The target is a carboxypeptidase regulatory-like domain-containing protein from Cytophagia, or possibly one domain of it. The site combines strands, a short piece of helix and a long loop that opens with a run of glycines.

Target sequence: MKRLLMIVLLAGAAMAMPNEAEAQIFSTKLRLTVLDELGNIVKGAEVALYKTEADYAREENPVQEPMLTDQKGRVTFKKLTPMSYWVVVRKGDKDNAGGGEIVSKLEEGKLNKANVVISDGL

The binder is a 117-residue nanobody that starts as: EVQLVESGGGLVQPGGSLTLSCAASGFSISGYNMAWYRQAPGKKRELVAFIDDGGNTIYMDSVKGRFTISRDNAKNSVYLQMNSLRAEDTAVYYCAAAPANILERSWGQGTLVTVSS

Co-folded model of the target and the binder:
């Protein structure tokens, strides 16, 4: 049940406002910085998040549109449910498989930060 | 000075069981995400099981129902119970540790599991 609210100040006043839990979800963010094995940032790497191992393994049903890292090697996903995510990062022949694929449960209402290293397999 | 030492590997018949252990030293696993990976000869290393500091677990589909990861923070150790072993489970198994919010891992030296009749 949503916490209604608390009462509602009044019906009309409450109609469009998200409840407190929904507002915290809208403020939950994850910023990933992508690095290569030498510690250099990687621009233009494709980053996708998945809720389950099955979706991750098939690379289907990403939680949001995949994003490309910017000139600082970063992407920021916004409006995330505060849960753990599977991550695929890929640039050319390099990816993150076998080197770190799970971001632990995000802290609700915060900008969560993590680094991901990509390599050619080892 | 962070060290992870795996043990418990060996030769086992298909359908058998093994328990792998990972003893950590030089740091407390409290606050760390822990995982088991495996690497078969000539293949890429792959995640097997993951456990966060709060005890939440994630498994790859091929091991769900057969493998169980657990942690004992008081003993500074992580375990992998492997049941119903199959030939395709043959690999070197590695313990891995990372602080929360960092996907880069510290690795142990590995322990060999061979499943063969």
């Amino acid at each position: 049940m949503k916490r209604l609210l608390m009462i509602v100040l009044l019906a009309g006043a409450a109609m469009a406002m998200p409840n407190e839990a929904e507002a915290q979800i809208f403020s939950t963010k994850l910023r990933l910085t992508v690095l290569d094995e030498l510690g250099n940032i990687v621009k233009g790497a494709e980053v996708a998040l998945y809720k389950t191992e099955a979706d991750y393994a098939r690379e289907e049903n990403p939680v949001q549109e995949p994003m490309l890292t910017d000139q600082k090697g970063r992407v920021t996903f916004k409006k995330l449910t505060p849960m753990s995510y599977w991550v695929v990062v890929r640039k050319g022949d390099k990816d993150n498989a076998g080197g770190g694929e799970i971001v632990s449960k995000l802290e609700e209402g915060k900008l969560n930060k993590a680094n991901v290293v990509i390599s050619d397999g080892l | 000075e962070v060290q992870l030492v795996e043990s418990g590997g060996g030769l086992v018949q298909p359908g058998g069981s093994l328990t792998l252990s990972c003893a950590a030293s030089g740091f407390s696993i409290s606050g760390y995400n822990m995982a088991w990976y495996r690497q078969a000869p000539g293949k890429k290393r792959e995640l097997v099981a993951f456990i966060d500091d709060g005890g939440n677990t994630i498994y790859m589909d091929s091991v769900k129902g057969r493998f169980t990861i657990s942690r004992d923070n008081a003993k500074n150790s992580v375990y992998l119970q492997m049941n119903s072993l199959r030939a395709e489970d043959t690999a070197v198994y590695y313990c891995a540790a990372a602080p929360a919010n960092i996907l880069e891992r510290s690795w142990g030296q590995g322990t060999l599991v061979t499943v063969s009749s």

All structures and binding effects here are computed rather than measured. Numbering is sequential along each chain, with no antibody scheme, and residues belong to the binder unless marked as the target's.

At the start, framework L47 and CDR2 residues F50 and I58 cover a hydrophobic patch formed by target W86 and I102. N33, Y37 and R45 hydrogen-bond to the long loop, D61 meets target E53, and CDR3 residue L103 rests against target N115. Each step modifies the running best and is compared with it.

Problem: What verdict would you give Y59->R in CDR2 with L103->I in CDR3 for binding the target?

Solution: Neutral; predicted binding is flat. Position 59 only grazes target E53 with either side chain. Isoleucine keeps leucine's contact with target N115 and adds target V116, a conservative exchange that brings the pair no clear benefit. The start remains the running best.

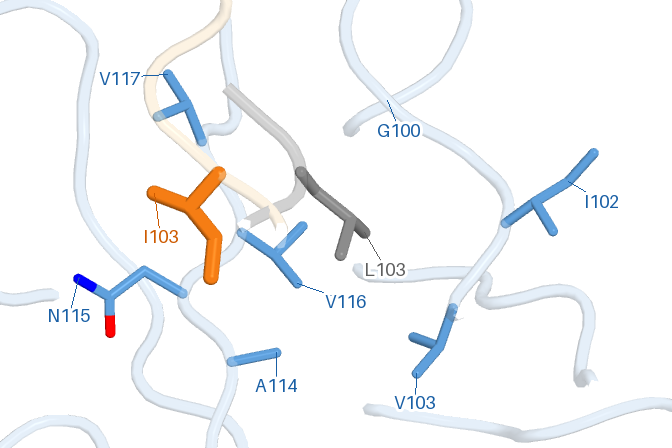
L103->I near target I102, N115 and V116, with the old side chain gray, the new one orange and target residues blue. Only one of the repeated predictions is pictured each time, with dashes for its possible hydrogen bonds; a bond that most other predictions lack is treated as absent in the text.

Problem: What do D52->T in CDR2 and N101->S in CDR3 do to the strength of the complex?

Solution: They are predicted to weaken it. Threonine loses aspartate's light touch on target S104, while serine, like asparagine, skims target K113, A114 and N115. Such small contact changes leave the decline unexplained. Neither is kept.

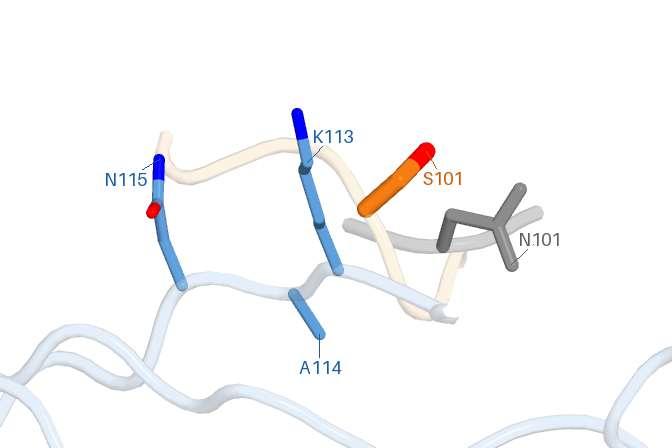
N101->S beside target K113, A114 and N115.

Problem: Should N101->M and L103->Y go into the affinity-maturation round?

Solution: No; they are predicted to undermine binding severely. Both original residues lie by target N115, but the variant cannot be placed reliably, so its contacts are unknown. Crowding by the larger side chains is only a guess.

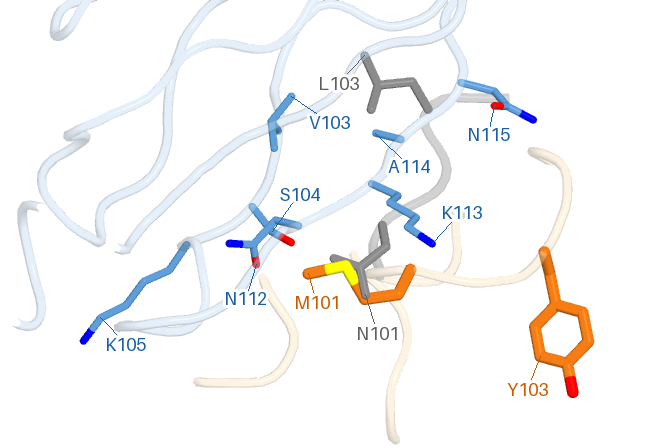
L103->Y and N101->M, laid onto the earlier pose, near target V103, A114 and N115.

Problem: What is the expected binding outcome of N101->W alone?

Solution: Probably unchanged binding. Where asparagine brushes the target strand, the broad indole packs against target V103 and A114, and Y37 gains a hydrogen bond to the backbone of target G100. The added contact yields no clear advantage, so the running best stands.

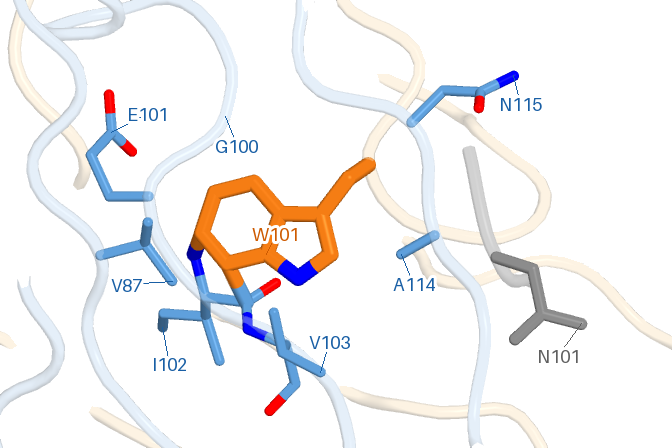
N101->W near target V103, A114 and N115, with the old binder laid onto the new pose.

Problem: How would you judge I58->V in CDR2 for binding the target?

Solution: Favourable; predicted binding goes up. Valine is one carbon smaller yet still sits against target W86 and I102. D52 now packs against target S104 and N56 against target K105, although N33 loses its hydrogen bond to target S104. The smaller side chain may let CDR2 settle closer. This becomes the running best.

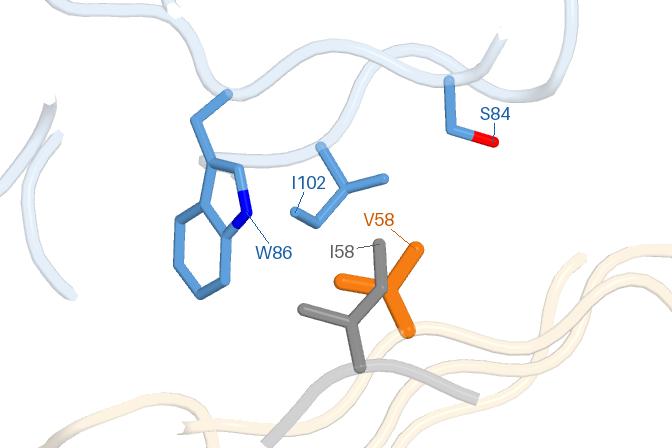
I58->V beside target S84, W86 and I102.

Problem: How do D52->K and Y59->V affect the strength of the complex?

Solution: They weaken the modelled complex greatly. Beforehand, D52 rests on target S104 and Y59 grazes target W86; afterwards, no dependable pose emerges. A lysine near target K105 might be repelled, but its effect cannot be separated from valine's. Both are dropped.

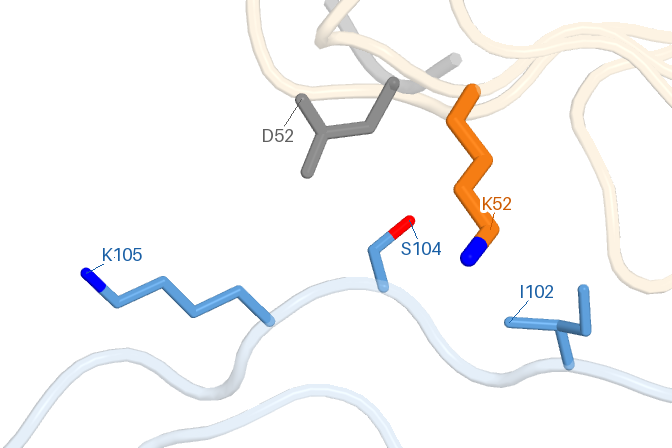
D52->K near target I102, S104 and K105.

Problem: Do G54->K in CDR2 and R105->Y in CDR3 belong in the affinity-maturation round?

Solution: Yes; they are predicted to boost binding greatly. Arginine packs against target G100 and hydrogen-bonds to the backbone of target G99, whereas tyrosine lies against both glycines, whose exposed backbone plausibly suits a flat ring. K54 just reaches the oppositely charged target E107, where glycine has no stable contact. Either substitution may contribute, and both enter the running best.

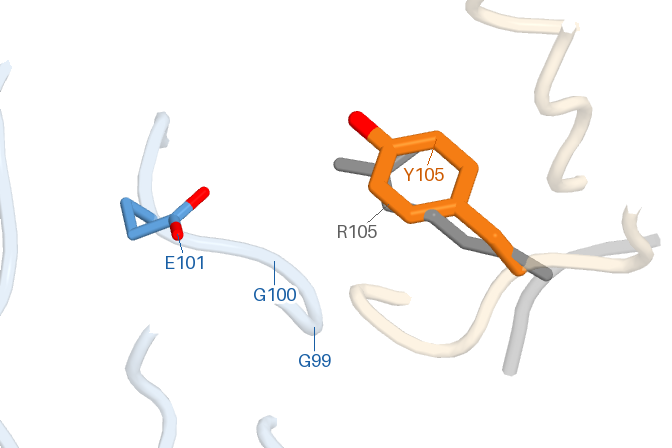
R105->Y beside target G99, G100 and E101.

Problem: What binding outcome is expected from N101->I with I102->L in CDR3?

Solution: Binding is expected to diminish. Position 101 keeps its backbone hydrogen bond with target N115, and position 102 stays at the fringe. Neighbouring L103, however, loses its packing against target I102, which may account for the decline. The pair is set aside.

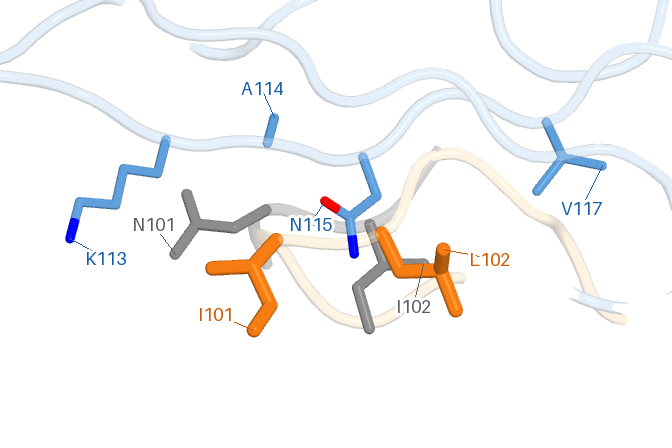
N101->I and I102->L near target K113, A114, N115 and V117.

Problem: What is your verdict on N101->Y with Y105->R?

Solution: Unfavourable; computed binding goes down. The pose shifts, position 101 loses its backbone bond with target N115, and arginine merely brushes target G98 instead of covering target G99 and G100. L103 also comes away from target G100 and I102, suggesting a general loosening of CDR3. Neither is retained.

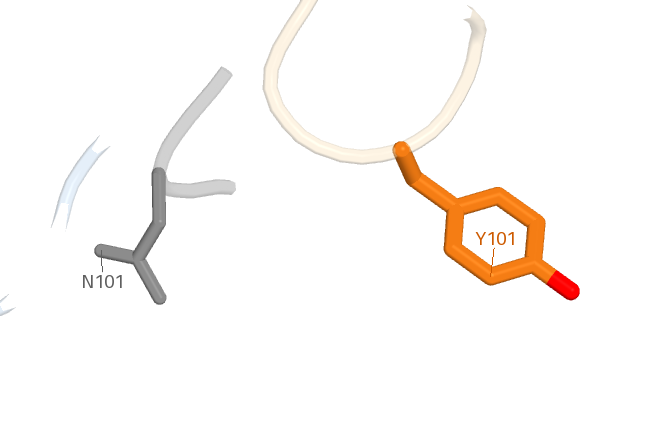
N101->Y, with the old binder laid onto the new pose and no target residue near enough to draw.

Problem: What do V58->L and L103->G do to the strength of the complex?

Solution: They sharply reduce its predicted strength. Glycine preserves the backbone bond with target N115 but has no side chain to replace leucine's packing against target G100, I102 and V116. Position 58 keeps target I102 but loses target W86. Either loss could matter, and the running best stays.

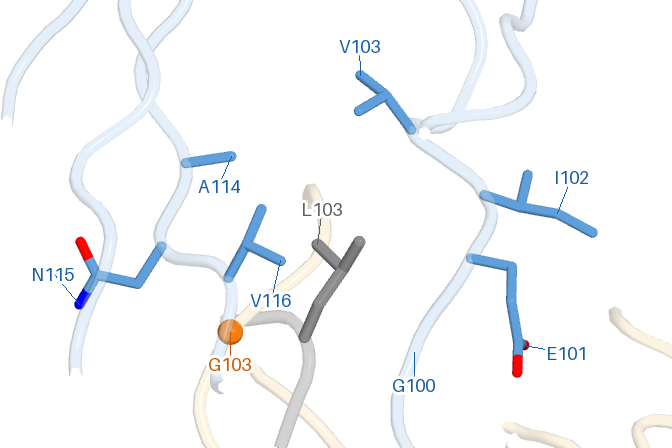
L103->G among target G100, I102, N115 and V116.

Problem: Should V58->L alone go into the affinity-maturation round?

Solution: No; even alone it is predicted to undermine binding badly. Leucine touches target W86 and I102 just as valine does, so the contacts do not explain the result. With valine also ahead of isoleucine, the likely preference is for a compact side chain.

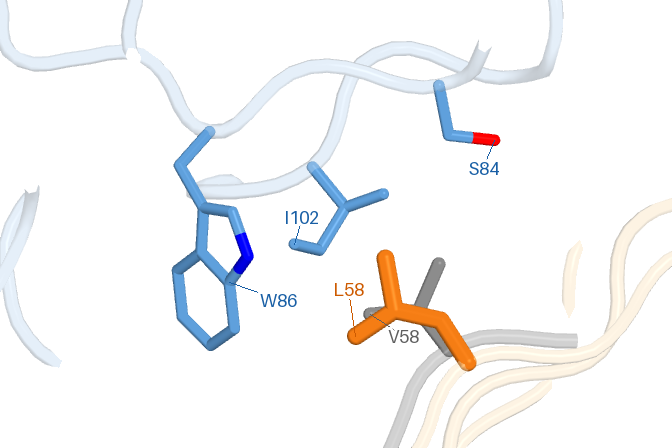
V58->L beside target S84, W86 and I102.

Problem: What is the expected binding outcome of F50->Y with D52->T?

Solution: Much diminished binding is expected. Phenylalanine packs against target I102 and S104, tyrosine against only the former, and position 52 loses its faint touch on target K105. Framework K44 gains a salt bridge with target D95, apparently too little to offset losses that include N56's packing and N101's backbone bond. Both are discarded.

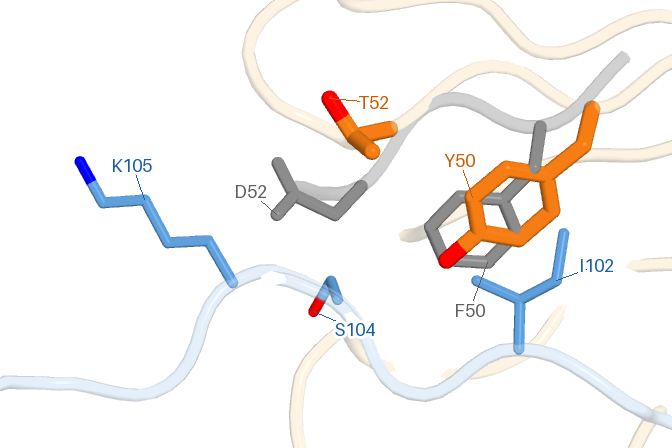
F50->Y and D52->T near target I102, S104 and K105.

Problem: What verdict would you give N56->S in CDR2 with Y105->R?

Solution: Strongly unfavourable; predicted binding falls steeply. The shorter serine hardly reaches target K105, on which asparagine rests, and arginine only skims target G99 where tyrosine covers target G99 and G100. Packing thins in both places, so neither takes sole blame, and neither is kept.

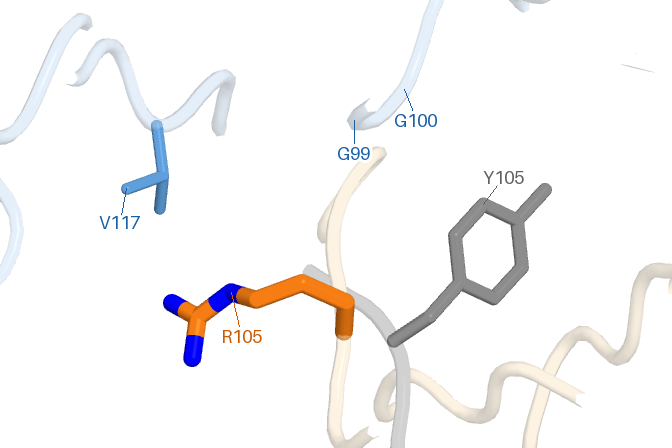
Y105->R near target G99, G100 and V117.

Problem: What effect do F50->Y and I102->Y have on the strength of the complex?

Solution: Nothing notable is predicted. This time Y50 retains phenylalanine's contacts with target I102 and S104. Y102 turns a glancing touch on target N115 into packing and a hydrogen bond, which may only repay the cost of displacing water. The running best is unchanged.

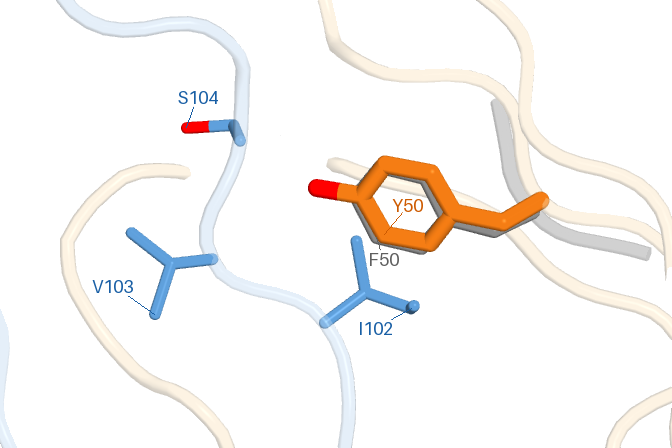
F50->Y beside target I102, V103 and S104.

Problem: Would you take Y59->I and N101->Q into the affinity-maturation round?

Solution: No; they seem to undermine modelled binding. The longer glutamine bonds to the backbone of target K105, while the backbone bond with target N115 disappears, perhaps a poor trade. Position 59 swaps a slight touch on target W86 for one on target E53, and N56 loses its packing against target K105.

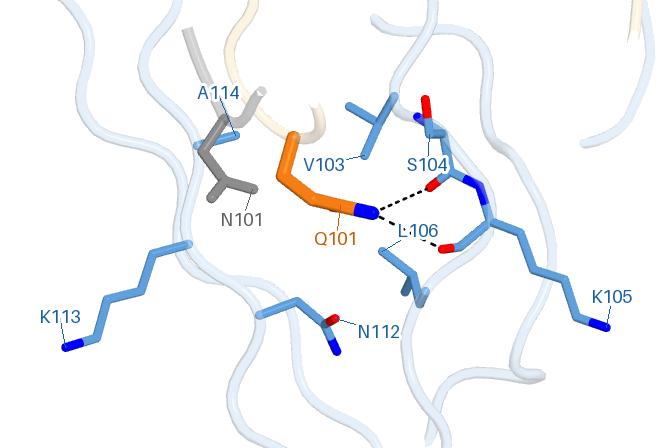
N101->Q near target V103, K105 and A114.

Problem: What binding outcome would you expect from L103->R?

Solution: Predicted binding diminishes. Leucine nestles against target G100, I102 and V116, whereas arginine lies against target N115 and V116. Positions 101 and 103 both lose their backbone pairing with target N115. A long, charged side chain seems ill suited to this largely nonpolar spot, so leucine stays.

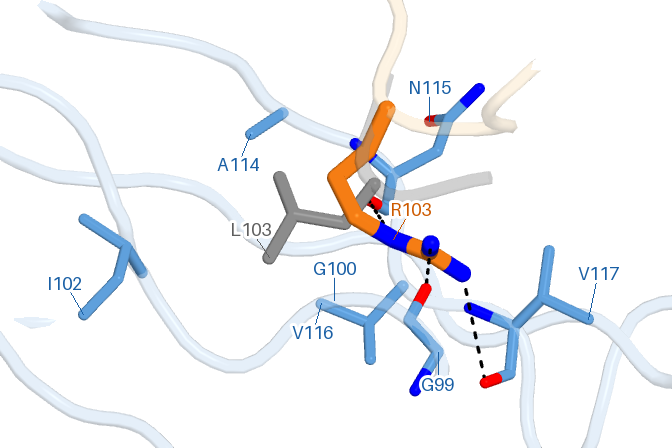
L103->R among target G100, I102, N115 and V116.

Problem: How would you judge N101->W with Y105->W?

Solution: Favourable; computed binding goes up. W101 keeps the backbone bond with target N115 and spreads over target V103, S104, L106, N112 and A114. W105 still covers target G99 and G100 and adds a backbone bond with the former. L103 gains a backbone bond with target V117, though Y37 and R45 lose theirs to the target's glycines. Since N101->W is neutral in the starting design, the gain may reflect W105, the changed background or both. The pair joins the running best.

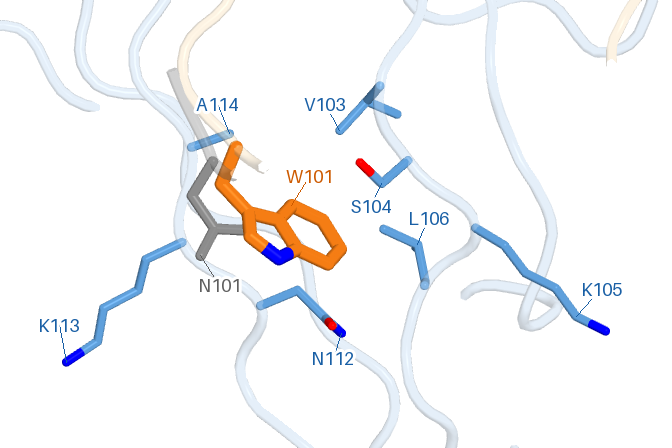
N101->W among target V103, S104, L106, N112 and A114.

Problem: What do L103->V and W105->R do to the strength of the complex?

Solution: They are predicted to weaken it greatly. The pose shifts, and the shorter valine holds none of leucine's packing or its backbone bonds with target N115 and V117. Arginine keeps only packing against target G99. CDR3 appears to lose much of its footing, and neither is kept.

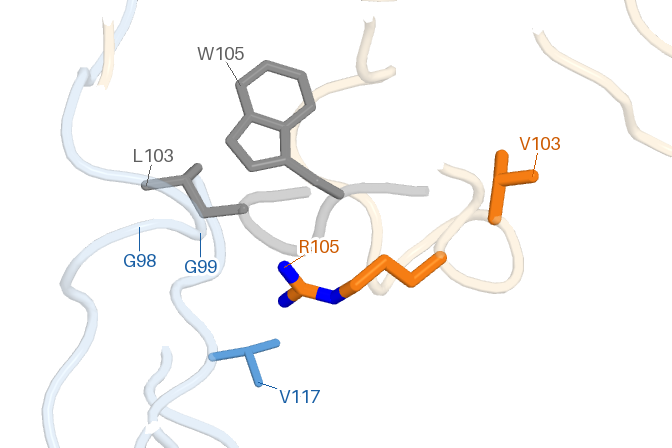
L103->V and W105->R near target G98, G99 and V117, with the old binder laid onto the new pose.

The overall best carries G54->K, I58->V, N101->W and R105->W. Its interface is confidently modelled, and it is predicted to bind far better than the start.

Final sequence: EVQLVESGGGLVQPGGSLTLSCAASGFSISGYNMAWYRQAPGKKRELVAFIDDKGNTVYMDSVKGRFTISRDNAKNSVYLQMNSLRAEDTAVYYCAAAPAWILEWSWGQGTLVTVSS

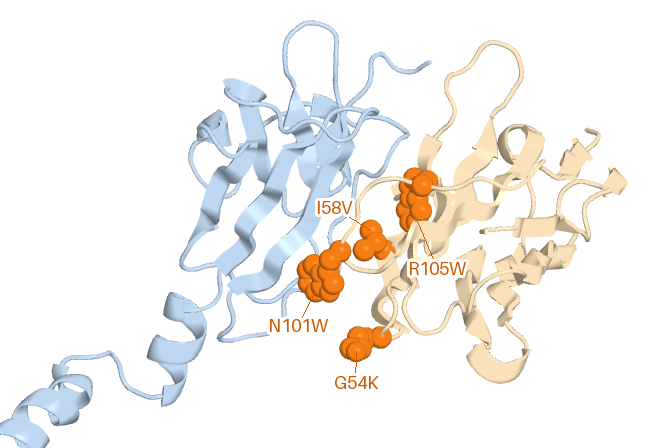
The whole final complex, with the target pale blue, the binder pale orange and side chains that differ from the start as orange spheres.

The predictions favour a binder that covers target W86 and I102 with closely fitted hydrophobic residues: L47, an aromatic ring at 50 and a compact valine at 58. Around them, N33, D52 and N56 meet target S104 and K105, and Y37 hydrogen-bonds to target E101. K54 is carried along, its own contribution untested.

In CDR3, they favour backbone pairing with target N115 and V117, leucine at 103 between the target's loop and strand, and an aromatic face at 105 over target G99 and G100. Tryptophan at 101 fits well alongside W105. The clearest things to avoid are leucine at 58 and arginine at 103. Shrinking 103, replacing D52 and returning arginine to 105 also fare poorly, though each is seen only together with another substitution.